An aspartate that helps convert uridine to pseudouridine lies within the site addressed here on the target, bacterial tRNA pseudouridine synthase B. The binder is a 65-residue minibinder with two helices. All structures and binding outcomes below come from computation, not measurement.

Target sequence: MSSENPIHDCSHSTALPSQTNAGGSSSACNPKFGFLNIYKPKGMTSHDVVARLRKLTGIKQIGHTGTLDPFAEGVLPVCIGKATRLIEYLADDKEYIATIQFGSNTTTYDIEGEISATFDKNVNSQEVIEALKSFEGEISQLPPLYSAIKVKGKKLYEYARKGEKIEIHPRQVTIHKIELKDFDEEHQTARILISCSKGTYIRSIAFDLGKILNCGGHLIKLIRTKAGRFSIDKSVQLEGINVEEHIINPLEILELPAIEITQSEHERILHGQFLQNKTSKCVDFLILIYNNSISAIGTADGDKILVKKVFDTL

Starting binder sequence: MSLELLSQEEFEALNYAVQMEFQEEMDKADEAGNTEEYRRLYKEQIETVGALAREYAALKAAAGL

Predicted structure:
């Protein structure tokens, strides 16, 4: 019982590295396997962040869990090493603070586009609060089909896209929460918290809000404050990062059920063998923990645990 | 140019459709890890919707609007 708990792993890690240089961070953390909660600065692509981390670490297998446009900034979770194989198990809802400028539309629905319309109407915070209610819940982010797809707009579209035909697919998203955080009546700007499903186009929300209010609107700032379990208050700057100091053990993030396994069970997994199902439950995805580290993802079905993914993190 | 002049609402729908198509292409480039293609598409989206707006403005001016 106690020998199968991570206590002996923690005591090995804590004892050895904590006896050096007072600060005693666990050098048992594997800088080649885990997650980083990166603050992506404005102006970089998500892949620029990945490329910098590849150069810094010498690890080629690095990915991210959800794109931020160069315009946007904030939380960008990064997978190091075989942790890229864990992406499908991560929570993927997002949270943003969006700053919307009322009074004009732009061609891109953000500050990077050209002004396409201007409006003389000012709004107040109560009107904004009321308008935001229309975004709550399941919404479809789909352009109106009638004018753009019919004959009248087809030639402009084909000209703009060099003859490519349009195929419009609805994008269903869920807005879990949308609320006004701050309103500057003098400058007609709103800071809006948006909690939503992945793939939500925040720029189109800015345009649609301005349309509801009859004052125009476009996005001037976008900060991702959460991506799944990764939050901005625990993010780290890319400049001067010490990867070893900030790498996150996947066990701290994954929300799957987990069990401890013995050394003999771990050795069976490394040889491609199933385990006896000691849980007495059916579990679609089960984390198998050895030495305070993820050993495998398995499926508990009946009297066996069938191994799906093995993580040799040595 | 033989294009019929769109209403403002029709033009807005076209602009929205163009942006959504670019976003789908950018999403595919991102999933493939193709940074060069992503940057190209990002810049092309901005340029394309700008050109579309300028063309529409010219059509309105020619029609006396």

Every replacement is in the binder. Each design is compared with the working design, the best so far, which begins as the starting sequence.

Q: What happens with Glu12 to Trp and Val18 to Ile, both in the first helix?

A: A large loss is predicted. Originally, Glu12 lies against target Phe207 and pairs with target Lys211, while Val18 meets target Tyr157. The variant cannot be placed reliably. Trading a salt bridge for a bulky ring may hurt, but neither replacement is tested alone.

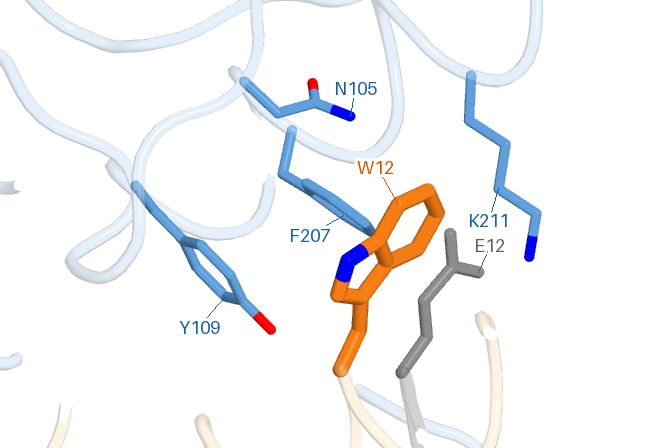
Glu12 to Trp near target Phe207 and Lys211, with the old side chain gray, the new one orange and target residues blue. Each close-up shows one of several predicted models, with close polar atoms joined by dashes; only those that persist from model to model count as bonds in the text.

Q: How does Glu10 to Tyr, in the same helix, fare?

A: It ranks worse. Glu10 forms a salt bridge with target Lys152, whereas the tyrosine rests on target Leu145 and the binder shifts. A neutral ring probably cannot make up for the lost charge pair.

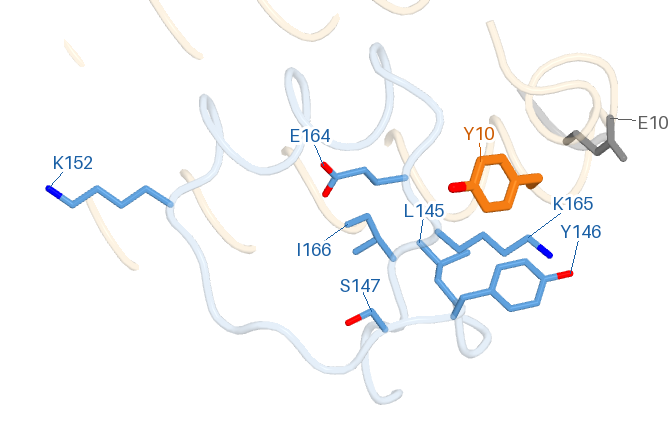
Glu10 to Tyr, with target Leu145 and Lys152.

Q: What about Arg39 to Trp, Ile46 to Lys and Gly50 to Ala, in the second helix?

A: The calculation disfavors them. Trp39 gives up a salt bridge to target Asp48, keeps target Thr45 and adds target Pro70. Lys46 pairs with target Glu112 but leaves target Thr108, and position 50 stays peripheral. The cost cannot be assigned to one replacement.

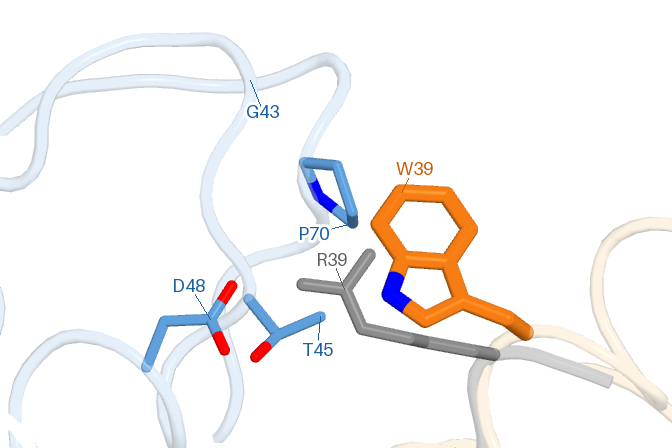
Arg39 to Trp, with target Thr45, Asp48 and Pro70.

Q: What follows from Gln19 to Thr, Asp30 to Tyr and Arg54 to Lys?

A: By the model, this design is far less likely to bind. The original residues all make polar links to the target: Gln19 to the Thr107 backbone, Asp30 to His47, His64 and Thr67, and Arg54 to Glu114. Disrupting these is a plausible cause, but there is no dependable structure to confirm it.

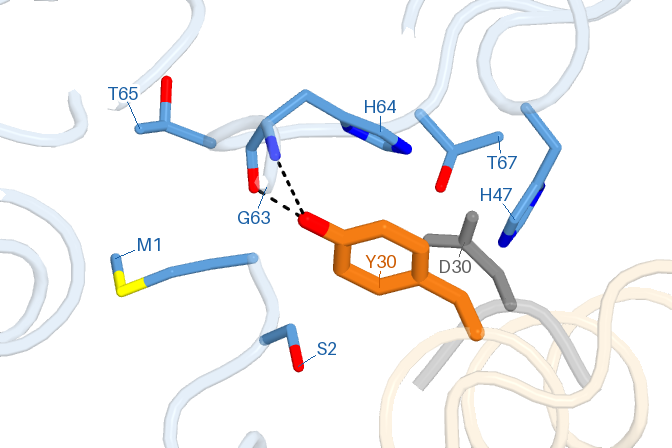
Asp30 to Tyr, with target His47, His64 and Thr67.

Q: What does Phe22 to Trp, in the first helix, do alone?

A: It is predicted to impair binding greatly. Phe22 lies against target Arg161, but the tryptophan only grazes target Gly153 and the binder moves. The larger ring may not fit beside the arginine.

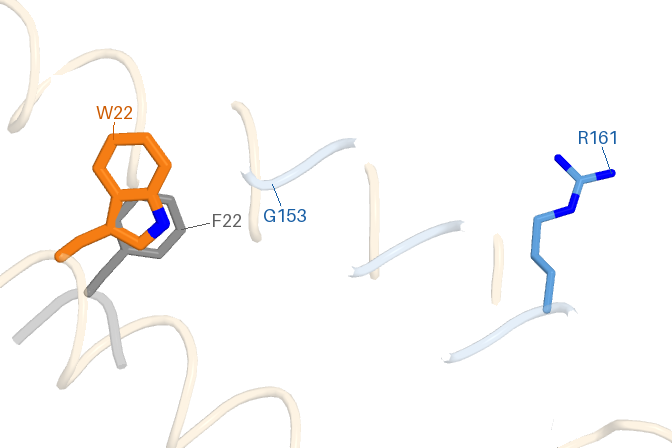
Phe22 to Trp, with target Gly153 and Arg161.

Q: How do Glu12 to Gln, Glu21 to Phe and Gly50 to Tyr fare together?

A: They rank far worse, and no trustworthy arrangement emerges. Glutamine lacks the charge that pairs with target Lys211, and two large rings replace residues that only skim the target. Either lost charge or crowding could be responsible.

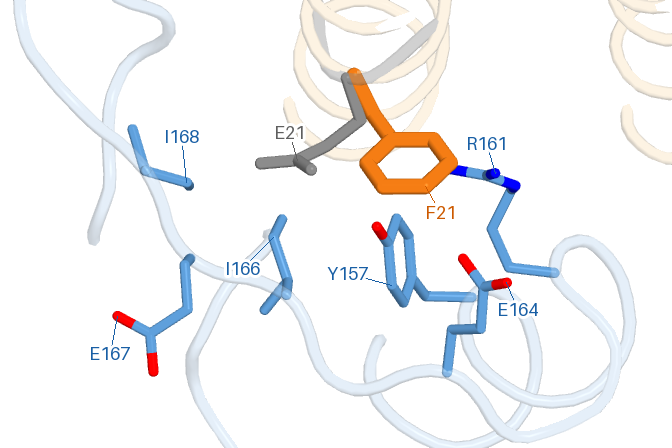
Glu21 to Phe, laid onto the working design's pose, with target Tyr157, Arg161 and Ile166.

Q: What is the effect of Glu4 to Pro, in the binder's opening loop?

A: It brings a predicted loss. Glu4 contacts target Lys152, while the proline merely brushes target Ala160 and Arg161. The binder shifts, and its Leu6 leaves target Lys152 and Gly153. Proline's restricted backbone may redirect the loop.

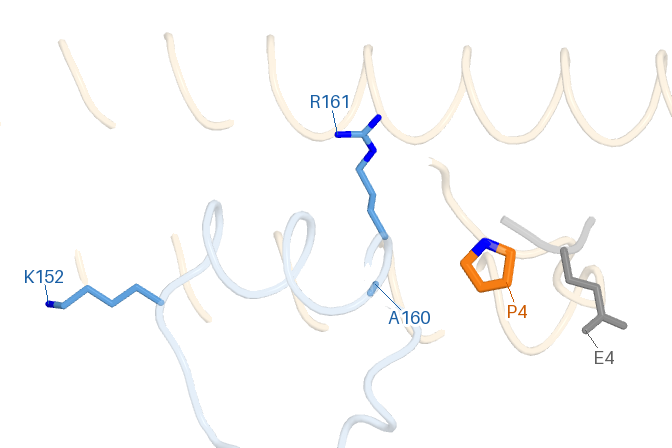
Glu4 to Pro, with target Lys152, Ala160 and Arg161.

Q: What about Glu10 to Lys, Gln45 to Asp and Thr48 to Gln?

A: The combination is disfavored by the calculation. Position 10 loses its salt bridge to target Lys152, position 48 loses target Ala160, and position 45 still hardly reaches target Arg203. Charge reversal is a reasonable suspect, since removing Glu10 alone also ranks worse.

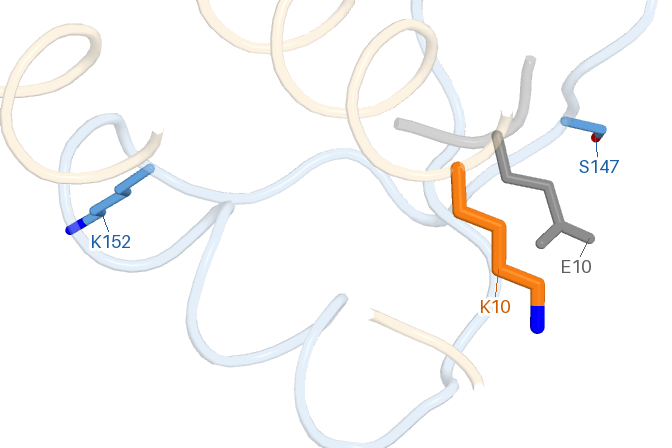
Glu10 to Lys, with target Ser147 and Lys152.

Q: How do Glu9 to Ile, Leu14 to Gln and Glu25 to Trp, along the first helix, compare?

A: The design ranks about the same and is not kept. Ile9 skims target Ile149, and Gln14 loses leucine's packing against target Leu156 and Tyr157. Trp25 lies against target Arg161 in place of a salt bridge, and removes an acid near target Glu164. Gains and losses may cancel.

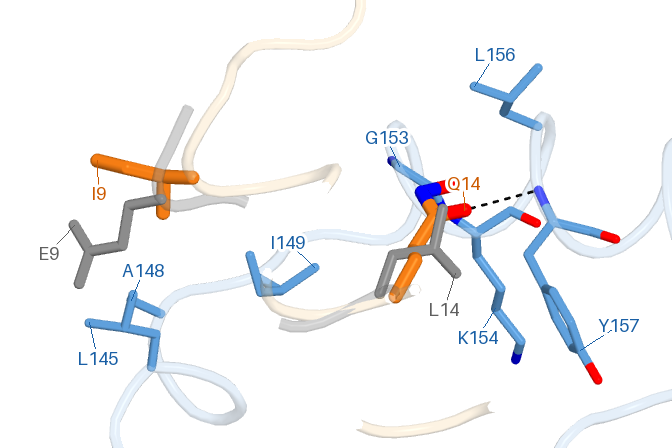
Leu14 to Gln and Glu9 to Ile, with target Ile149, Leu156 and Tyr157.

Q: What happens with Glu12 to Asp, Tyr16 to Phe and Arg39 to Trp?

A: A predicted gain makes this the working design. Asp12 keeps target Phe207 and the salt bridge to target Lys211. Phe16 loses the hydrogen bond to target Ser204 but settles among target Tyr109, Gln141, Leu142 and Tyr201 as the binder shifts. This partly aromatic patch may suit a plain ring. Trp39 meets target Thr45 and Pro70, as it does in an earlier disfavored design, and no single replacement can take the credit.

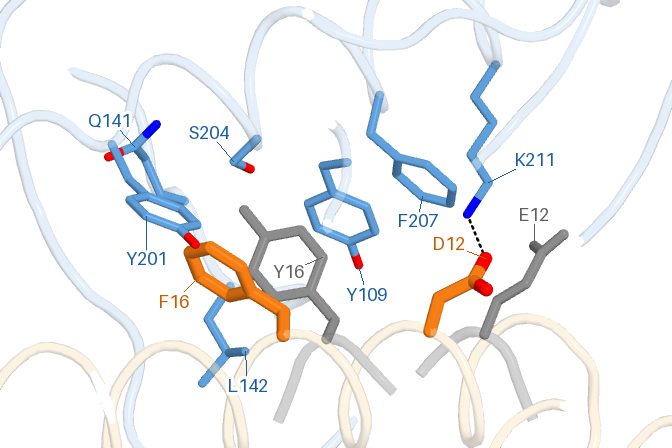
Tyr16 to Phe and Glu12 to Asp, with target Tyr109, Tyr201, Phe207 and Lys211.

Q: What does Glu31 to Phe, late in the first helix, do?

A: It is predicted to improve binding and is carried forward. The glutamate has no stable partner, whereas the ring lies against target His64 and Gly66. Glycine leaves its backbone exposed, probably offering a flat surface for the ring to cover.

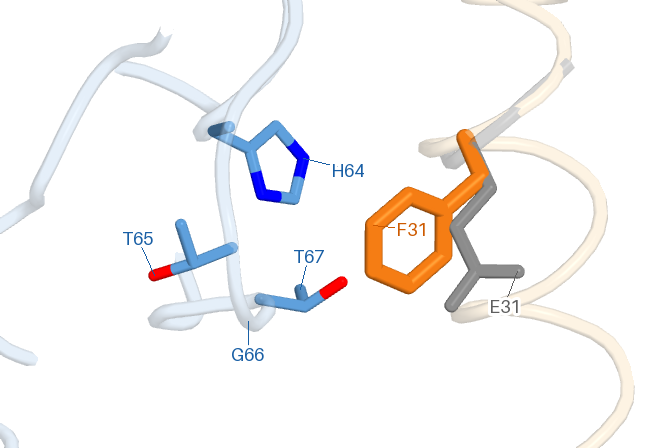
Glu31 to Phe, with target His64 and Gly66.

Q: How do Leu14 to Arg and Arg54 to Pro, one in each helix, fare?

A: They rank far worse. Leu14 sits against target Leu156 and Ala160, while the arginine turns to target Tyr146 and the backbone of target Tyr159. Pro54 loses the salt bridge to target Glu114 and may distort its helix. Either replacement could dominate.

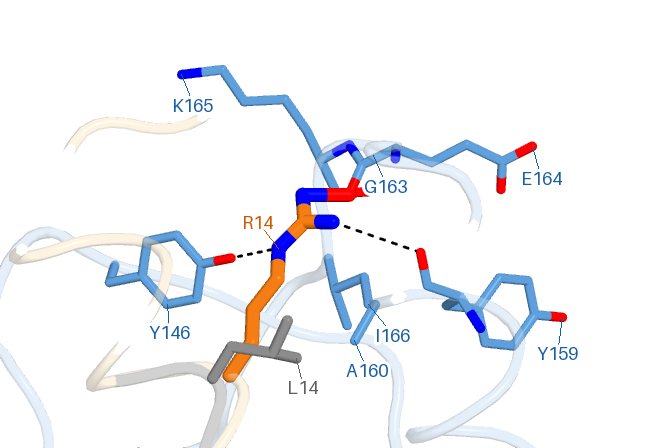
Leu14 to Arg, with target Tyr146, Tyr159 and Ala160.

Q: What follows from Gln19 to Asn and Gln45 to His?

A: This design is more likely to bind, by the model, and becomes the working design. The shorter Asn19 keeps the hydrogen bond to the target's Thr107 backbone and exchanges target Thr108 and Arg203 for Tyr109 and Tyr201. From the second helix, His45 now covers target Thr108, where glutamine only grazes target Arg203. The two may be complementary, though the whole binder also shifts.

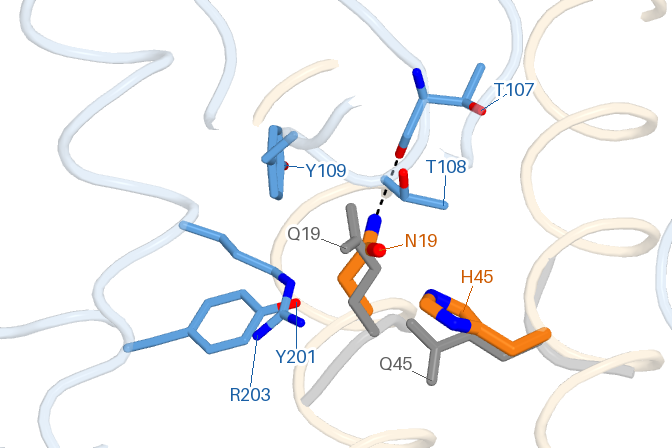
Gln19 to Asn and Gln45 to His, with target Thr107, Thr108, Tyr109 and Tyr201.

Q: What about Phe22 to Trp, Asp30 to Ser and Phe31 to Ser?

A: The result is a predicted loss. Trp22 again leaves target Arg161. Ser30 loses aspartate's hydrogen bonds to target Ser46, His47, His64 and Thr67, and Ser31 loses the ring's contact with target His64 and Gly66. Serine seems too small for either role, although the tryptophan could also account for the outcome.

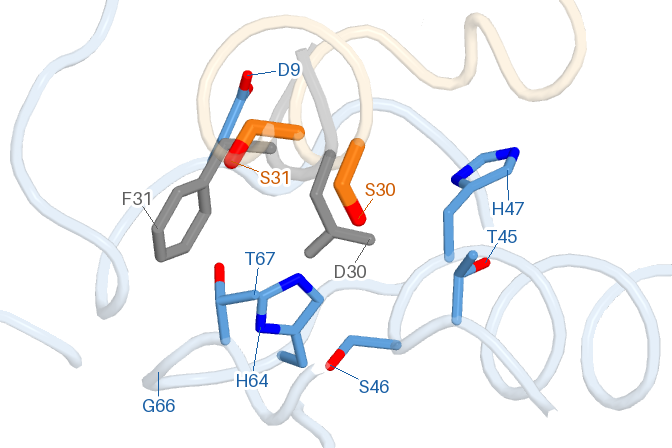
Asp30 to Ser and Phe31 to Ser, with target His47, His64, Gly66 and Thr67.

Q: What is the effect of Thr48 to Tyr, in the second helix?

A: Predicted binding is essentially unchanged, so the working design stays. Threonine contacts target Arg161, while tyrosine lies against target Leu156 and Tyr157 and hydrogen-bonds to the backbone there. Meanwhile, binder Leu3 and Leu6 lose contacts, which may offset the new ones.

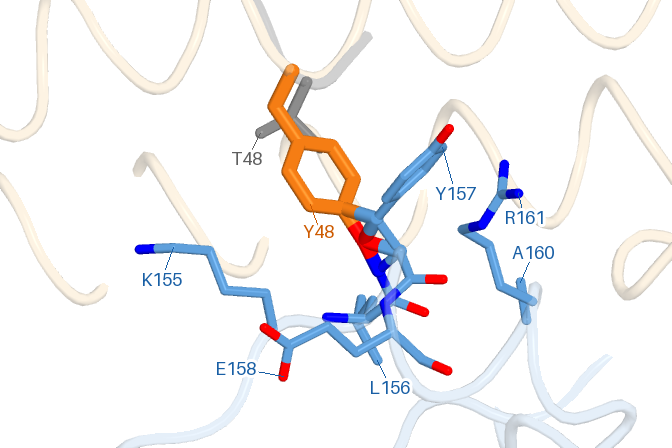
Thr48 to Tyr, with target Leu156, Tyr157, Glu158 and Arg161.

The best design carries Glu12 to Asp, Tyr16 to Phe, Gln19 to Asn, Glu31 to Phe, Arg39 to Trp and Gln45 to His. It ranks far better than the start, and its interface is predicted with confidence.

Final binder sequence: MSLELLSQEEFDALNFAVNMEFQEEMDKADFAGNTEEYWRLYKEHIETVGALAREYAALKAAAGL

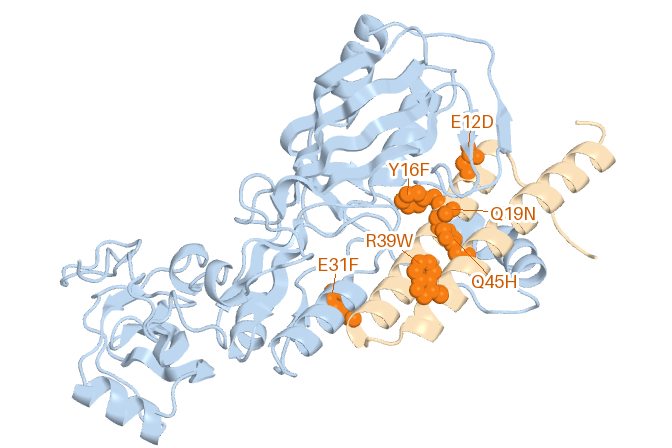
The whole final complex, with the target pale blue, the binder pale orange and side chains that differ from the start as orange spheres.

The predictions favor a binder whose first helix carries much of the interface through acids and aromatic rings. Glu10 and Asp12 pair with target Lys152 and Lys211, and Asp30 hydrogen-bonds around target His47, His64 and Thr67. Phenylalanine suits position 16 by target Tyr109 and Tyr201, position 22 by target Arg161, and position 31 by target His64 and Gly66. A short amide at 19 reaches the target's Thr107 backbone. The second helix adds rings at 39 and 45, and Arg54 opposite target Glu114. Of these choices, only Glu10, Phe22 and Phe31 are supported by single replacements.

The calculations argue against removing the acid at binder position 10, enlarging 22 to tryptophan or putting proline at 4. Less certainly, because the replacements come in groups, they disfavor losing the acids at 12 and 30, or combining arginine at 14 with proline at 54.